# Interface edits in a nanobody against a family 2 glycosyltransferase

The target was a glycosyltransferase family 2 protein from Planctomycetota.

Target sequence: MTVDAPSAPVVSIVIPTYNRLDRLAHTLSRIRTNVTTPHEIIIVDGGSTDGTREFLADANGLRVILEPRREGAVRAFNRGFRAALGTYVMWLNDDAHPLPGGVEAAVAFIERFDHVGMVAFYHDWNRDRNVLDSVEHDGMRYSIYNVRGYPYANFGLLRRTLLQQIGYADERYYFFAFDPDMALKIQLHAGLKVVGCRDALVHHDEYHDDRKWADLSVGQDDNAKLFAKWNLPAPNTYPDPAPAYQAMIRDMAMV

Starting nanobody, numbered sequentially along the chain: QVQLQESGGGLVQPGGSLRLSCAASGRIASDADMSWFRQAPGKEREFVAVAEKIRGKTFYADSVQGRFTVSRDDAKNTVYLQMNSLKPEDTAVYYCAIIEFLSESLLILYWGQGTQVTVSA

Computed backbone of the complex, before any changes:
């Protein structure tokens, strides 16, 4: 009896984690239930001590990268990004998962539109500032956002070759700002768009624990690095991008 | 320009109580979170408590859970920290901070000047 070599994945899903075993296990279960596109899951463990490593050692169908110590989310993402084998790469937090059909919709969307470099997932962070567009699903609002007028993806999907071309995430950032930076590289250096797919939704149950507040303290300067790198306009000095963005999305839907 | 002014610090005996206040002047985002941090001599600044705007929830560092209560008065742009059952380990400069979110991945911290709390017998 011969066993065929595994097919190359369509999507690589990169997830960094640290000391959140119960959240990670829930997230993995939801991904396995909700994603039907051929995929691989790449876990980058930042030196967990809460049973996560034992759990990962027993798990089937995962690619696992063990960091000797926590060096920040951005470096962890890049370790997963460099290991990715999928045509497309997406990332999630260890407390976030796509809704059913979301990854399939994102892949179909990026394949349909040559000028889209990255698909932004709509997510249920539920804030009112800097919103580009929103959809309703099962009584919850899912939105995408902008940084100083530019669309970005808090959770995104892009071609692996484009991710390589833009040099992955900028490791000058520690925890924050790398995802707006990636979107700016795509739009301003590669000349491609970052666009939300209204059928591509992510549930993000933002978890509040000591890890969150430690990360905020260490990463508080990351935003200043972003603003200086790109010379971004000051707040309230640029037009609201939402009406023009929403018009663009409607026009794209008619093609 | 956001400016923050803490008040209510001082010297107190172990087991005692203090109430800190921090008033923000200037324009703050309507969805901003209000928080307290502290810094003991020779130590890094550490999180104490936060009062979230949108979800209306409060969170505390493990070391102060059950003893400290954070609250906010949005009409006055003021955050409070009620500190009960104070211990010598609570001795620090206490800073308020306003947390403005530009996005889930981007935030700005505005810091107050700090107020000294000293707990000694």
């Amino acid at each position: 009896m011969t066993v065929d070599a595994p097919s190359a994945p369509v999507v690589s899903i990169v997830i960094p984690t640290y000391n959140r075993l119960d959240r990670l296990a829930h997230t993995l279960s939801r991904i396995r239930t909700n994603v039907t596109t051929p995929h691989e899951i790449i876990i980058v463990d930042g030196g967990s001590t809460d049973g996560t490593r034992e759990f990962l050692a027993d798990a089937n169908g995962l690619r696992v990268i063990l960091e000797p110590r926590r060096e920040g989310a951005v470096r962890a993402f890049n370790r997963g990004f460099r290991a990715a084998l999928g045509t497309y790469v997406m990332w999630l937090n260890d407390d976030a998962h796509p809704l059913p059909g979301g990854v399939e919709a994102a892949v179909a969307f990026i394949e349909r539109f040559d000028h889209v470099g990255m698909v932004a997932f709509y997510h249920d962070w539920n804030r009112d500032r800097n919103v580009l567009d929103s959809v309703e699903h099962d009584g919850m609002r899912y939105s995408i956002y902008n940084v100083r007028g530019y669309p970005y993806a808090n959770f995104g999907l892009l071609r692996r070759t484009l991710l390589q071309q833009i040099g992955y995430a900028d490791e000058r950032y520690y925890f924050f700002a790398f995802d707006p930076d990636m979107a700016l590289k795509i739009q301003l250096h590669a000349g491609l768009k970052v666009v939300g797919c209204r059928d591509a939704l992510v549930h993000h149950d933002e978890y509040h624990d000591d890890r969150k507040w430690a990360d905020l303290s260490v990463g508080q300067d990351d935003n200043a690095k972003l603003f200086a790198k790109w010379n971004l306009p000051a707040p309230n000095t640029y037009p609201d991008p939402a009406p023009a963005y929403q018009a663009m999305i409607r026009d794209m839907a008619m093609v | 320009q956001v400016q923050l002014q803490e008040s209510g610090g001082g010297l107190v005996q172990p087991g005692g109580s203090l109430r800190l206040s921090c008033a923000a002047s200037g324009r703050i985002a309507s969805d901003a979170d209000m928080s307290w941090f502290r810094q003991a001599p020779g130590k890094e600044r550490e999180f104490v408590a936060v009062a979230e705007k949108i979800r209306g929830k409060t969170f505390y560092a493990d070391s102060v859970q059950g003893r400290f209560t954070v609250s906010r008065d949005d009409a006055k742009n003021t955050v409070y920290l009620q500190m009960n059952s104070l211990k010598p380990e609570d001795t620090a400069v206490y800073y308020c901070a306003i947390i403005e979110f530009l996005s889930e991945s981007l935030l700005i911290l505005y810091w107050g000047q700090g107020t000294q709390v000293t707990v000694s017998a």

All structures and binding outcomes described here came from computational prediction, not measurement.

## CDR2 and CDR3

The first mutant combined E52->R in CDR2 with I99->E in CDR3, and the modelled interface deteriorated. E52 had hydrogen-bonded to target H208, while I99 lay at the edge of target W213 and L216. The mutant could not be placed reliably, so the charge reversal and the new acid beside hydrophobic residues both remained possible causes.

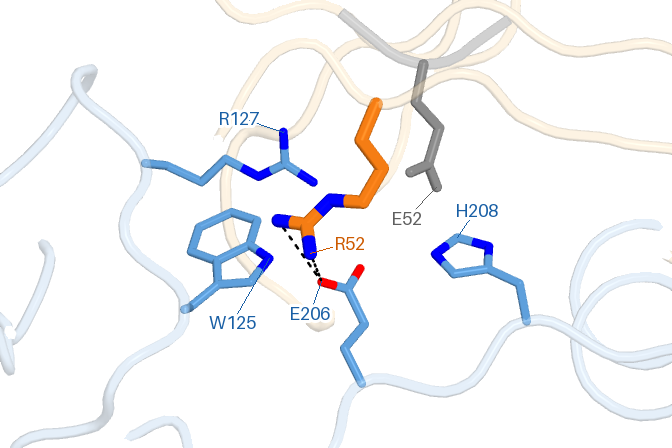
E52->R near target W125, R127, E206 and H208, with the old side chain gray, the new one orange and target residues blue. Here and below, any dashes link polar atoms that lie close in one sampled model; only those that persist from model to model count as bonds in the text.

The CDR3 edits S103->Y and S105->F were predicted to be tolerated. The serines had hydrogen-bonded to target Y152 and to N154 and D179, respectively. Y103 instead lay against target P235, and F105 against P180, with a backbone bond to N223. New packing may have offset the lost bonds, and the starting design remained the current lead.

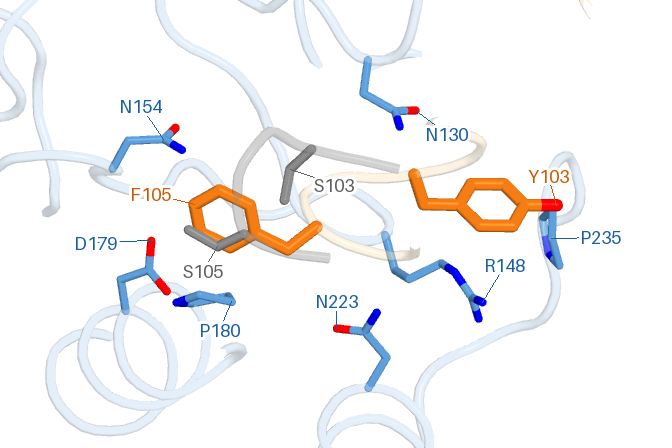
S103->Y and S105->F among target N154, D179, P180, N223 and P235.

Pairing E52->Q with S103->R was predicted to weaken binding. No dependable binding geometry emerged. Both mutants lacking E52 had fared poorly, suggesting that its acid mattered, although each carried another edit.

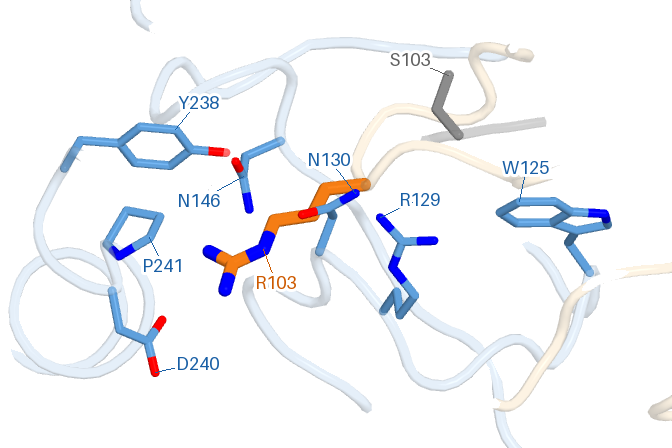
S103->R overlaid on the earlier design's pose, near target W125, R129 and N130.

## CDR3 along the target helices

A29->L in CDR1, together with L109->F in CDR3, left predicted binding about the same. L29 reached target R129, which alanine had only grazed, and F109 rested on the same helical residues as leucine, L216 and Q220. The extra bulk evidently fitted without adding much.

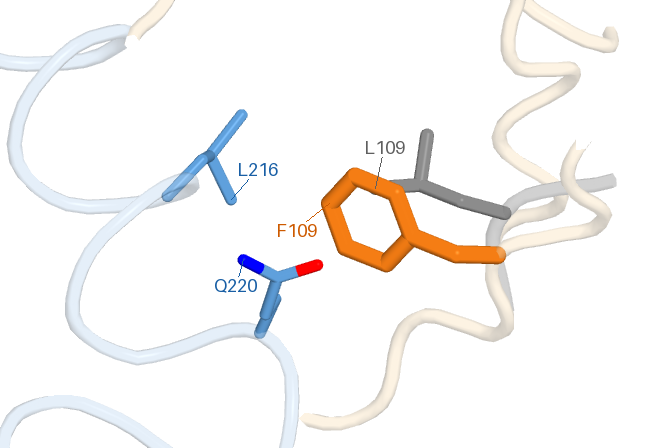
L109->F beside target L216 and Q220.

With L106->D and L107->N, the predicted effect was neutral. L106 had nestled among target V147, A177, P180, N223 and L226, whereas D106 formed a salt bridge with R148 and touched F227. N107 lost leucine's contact with target L216. New salt bridges from binder R55 and K57 to target D205 may have helped compensate for the lost hydrophobic packing.

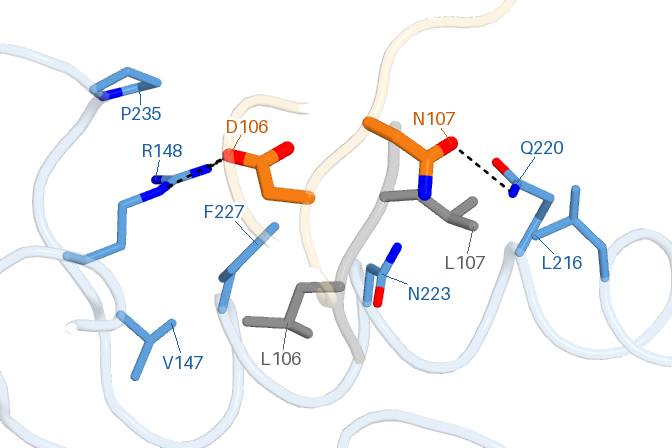
L106->D and L107->N among target V147, R148, L216, N223 and F227.

The combination of E104->S and L106->K was predicted to be damaging. E104 had rested against target H123 and W125 and hydrogen-bonded to N154 and H204. Serine offered less surface there, and lysine might have been repelled by target R148, but the mutant's placement was too uncertain to test either explanation.

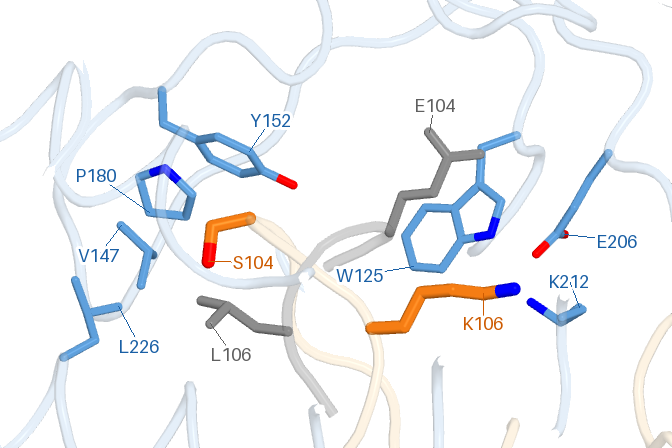
E104->S and L106->K overlaid on the earlier design's pose, near target W125, V147, Y152 and P180.

F59->W in CDR2 and S103->D were predicted to make little difference. The larger ring kept its contact with target H208 and extended to Y207. D103 stayed against target Y152 but hydrogen-bonded to N130 instead, apparently an even exchange.

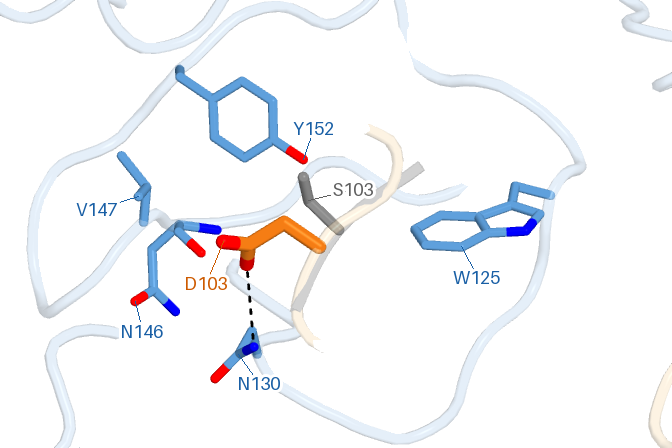
S103->D near target W125, N130 and Y152.

When S105->L was joined by L107->R, the modelled interface deteriorated, and no convincing pose was obtained. The edits removed the hydroxyl that had bonded to target N154 and D179 and put a charge where leucine had met L216. Since phenylalanine had been accepted at 105, suspicion fell more on R107, though it was not tested alone.

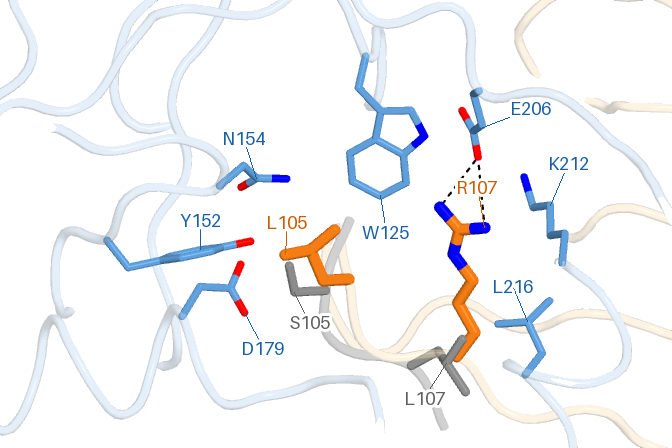
S105->L and L107->R near target N154, D179, K212 and L216.

## The middle of CDR3 and the contact with H208

The mutant carrying L102->P and E104->L was predicted to bind much like the current lead, still the starting design. P102 kept a backbone bond to target N130 but lost contact with F227. L104 retained the packing against target H123, W125 and N154, suggesting that glutamate's charge and side-chain hydrogen bonds were dispensable.

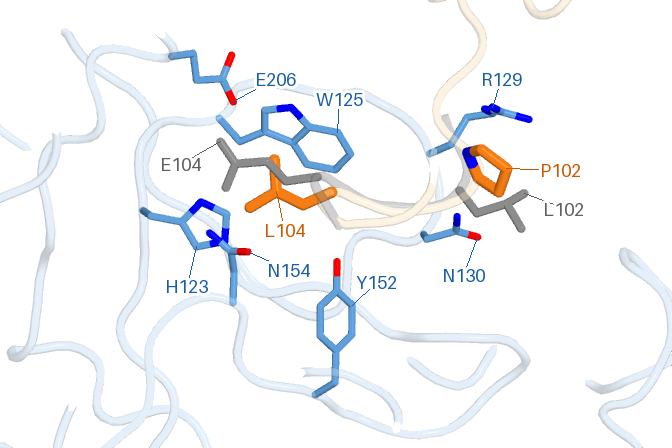
L102->P and E104->L among target H123, W125, N130, Y152 and N154.

L102->V with E104->Y had no clear predicted effect. V102 leaned on target N130, and Y104 kept only H204 of glutamate's partners. The contacts did not explain why these losses cost so little.

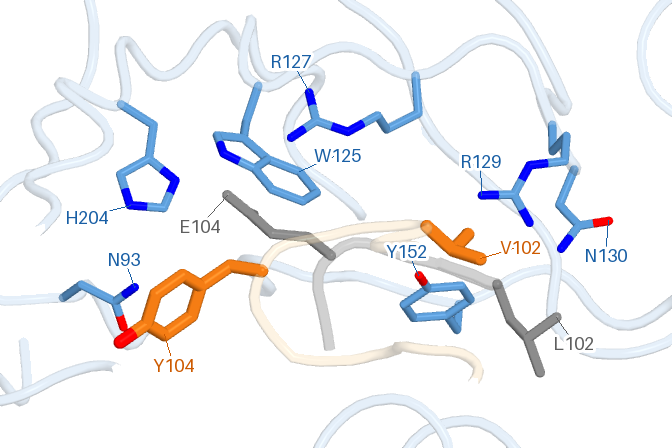
L102->V and E104->Y near target W125, N130, Y152 and H204.

For F59->Y and S105->D, the modelled interface was about as good as before. Y59 touched target W213 as well as H208. D105 lost serine's bonds to target N154 and D179 and sat close to the like charge of the latter, but kept the backbone bond to A177. That bond, together with new contacts elsewhere, may have cushioned the change.

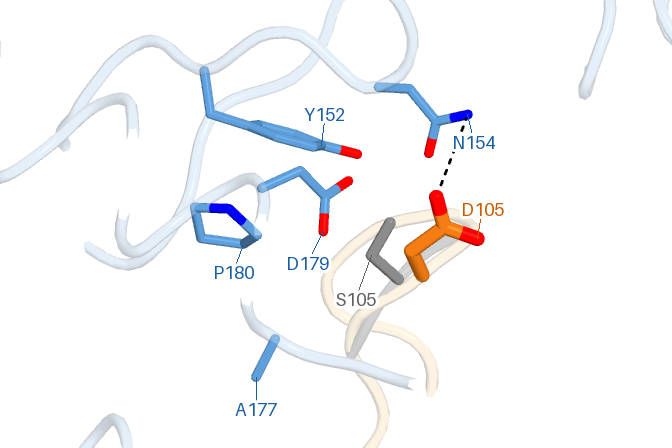
S105->D among target N154, A177, D179 and P180.

Combining F59->Y with E104->R was predicted to be tolerated. Y59 again reached target W213, while R104 covered the same target residues as glutamate and still hydrogen-bonded to H204. Opposite charges thus fared alike, implying that this site was not selecting for charge.

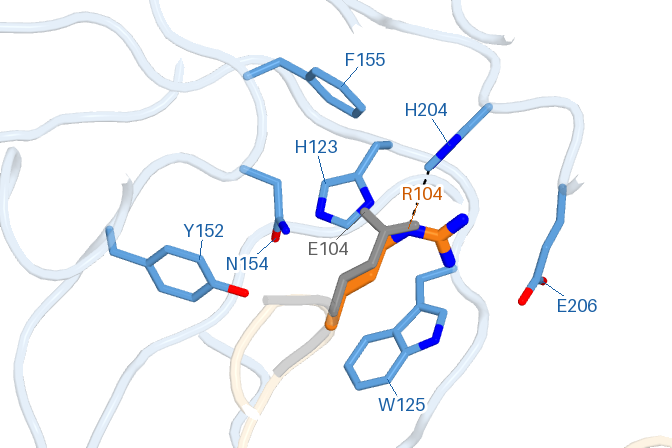
E104->R among target H123, W125, N154, H204 and E206.

## Contacts across the three loops

R55->K in CDR2 and F101->L in CDR3 left predicted binding essentially unchanged. K55 made no persistent contact in place of arginine's hydrogen bond to target H208, and L101 kept target W125 but lost R127. Neither lost contact seemed essential.

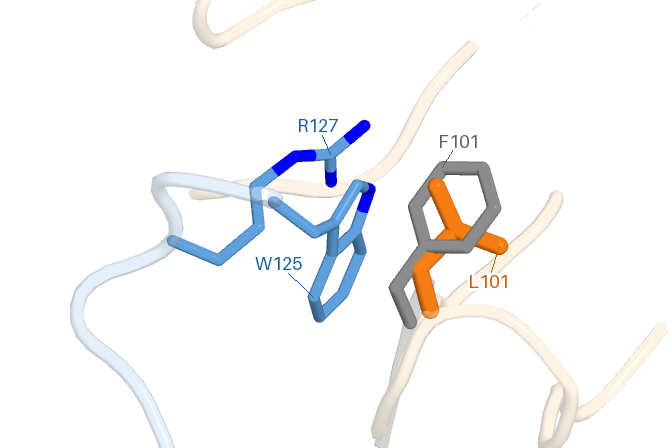
F101->L beside target W125 and R127.

E104->P together with L107->Y was predicted to strengthen binding greatly, and this mutant became the current lead. P104 packed against target H123, W125, Y145 and N154. It removed an acid from the vicinity of target E206 and may have stiffened the loop. Y107 preserved leucine's contact with target L216 and its backbone bond to N223, added packing against F176 and Q220, and hydrogen-bonded to the backbone of L216, G219 and Q220.

Tyrosine plausibly suited this site because its ring could cover nonpolar surface while its hydroxyl engaged the helix backbone. Leucine, arginine and tyrosine at 104 had brought no gain, so removing the acid seemed an insufficient explanation. The contributions of P104 and Y107 could not be separated.

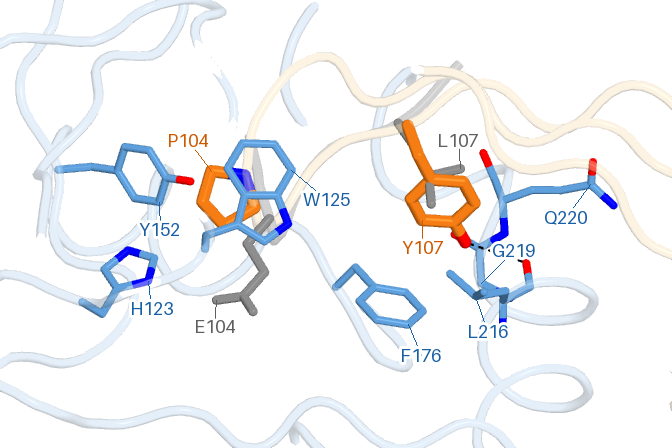
E104->P and L107->Y among target H123, W125, F176, L216, G219 and Q220.

On this background, D33->N in CDR1 and R55->S were predicted to boost binding further, and the current lead now carried all four edits. N33 gave up a salt bridge with target R127 and packed against W213. S55 rested on target H208, whereas arginine in the preceding lead had bonded to the backbone of E206. The pose also shifted: binder D31 paired with target R127, and framework residues F37 and R45 engaged target L216 and Q220. The gain may therefore have come from reseating the whole nanobody.

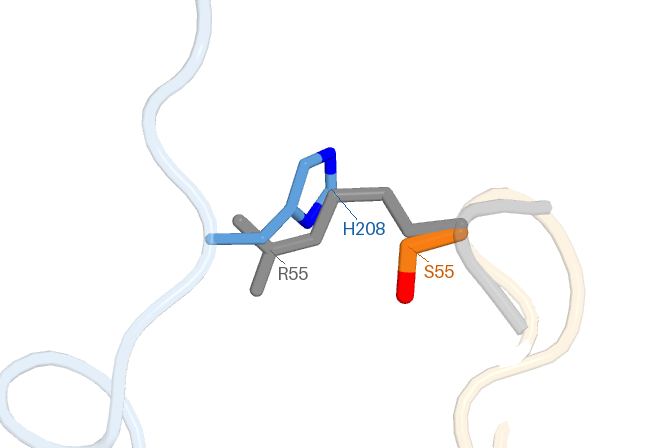
R55->S beside target H208, with the old binder overlaid on the new pose.

Adding I99->Q and L102->I was predicted to diminish binding, and neither edit was kept. Q99 still touched target W213 but lost L216, while position 102 moved from target R129 to N130 and F227. Binder F101 also lost W213, and Y107 its bond to the Q220 backbone. Position 102 had accepted other residues and both polar replacements of I99 had accompanied setbacks, so a hydrophobic side chain was probably preferred at 99.

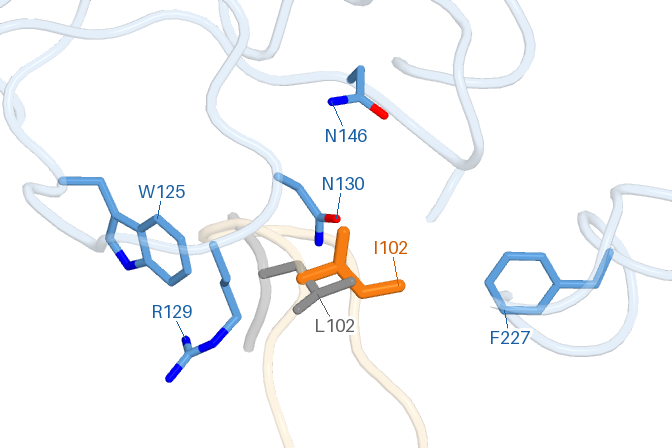
L102->I near target R129, N130 and F227.

## What the target wants from a binder

The best design carried D33->N, R55->S, E104->P and L107->Y, and was predicted to bind far better than the start, with a confidently modelled interface.

Final sequence: QVQLQESGGGLVQPGGSLRLSCAASGRIASDANMSWFRQAPGKEREFVAVAEKISGKTFYADSVQGRFTVSRDDAKNTVYLQMNSLKPEDTAVYYCAIIEFLSPSLYILYWGQGTQVTVSA

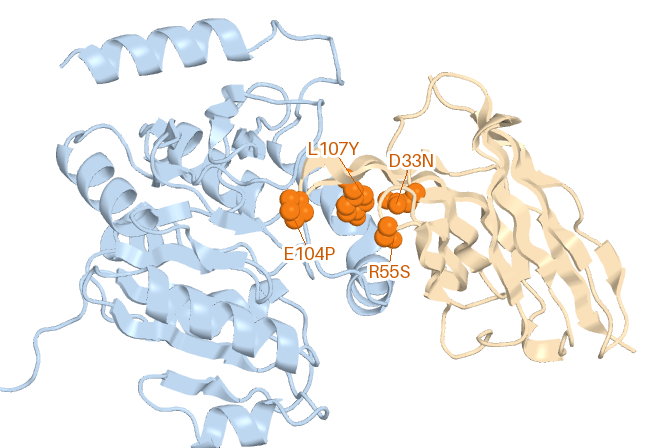
The final complex, with the target pale blue, the binder pale orange and side chains differing from the start as orange spheres.

The predictions favored a CDR3 with proline at 104, packed against target H123, W125, N154 and H204, and tyrosine at 107, lying against target F176 and L216 and bonding to the helix backbone. They also favored the small, neutral pair N33 and S55. The evidence supported each pair only as a unit.

In the final model, hydrophobic binder residues F37, F47, V50, F59, I99 and F101 covered the target surface around W213 and L216. Acids supplied the salt bridges: binder D31 with target R127 and R129, and binder E52 with target K212. Binder S103 and S105 hydrogen-bonded to target Y152, N154 and D179, although both positions had accepted aromatic or acidic replacements in the starting design.

The predictions argued against replacing E52 or making position 99 polar, and against the pairs S104 with K106 and L105 with R107, always with the caveat that no edit was tested alone. Extra bulk at 29, 59 or 109 brought no predicted advantage.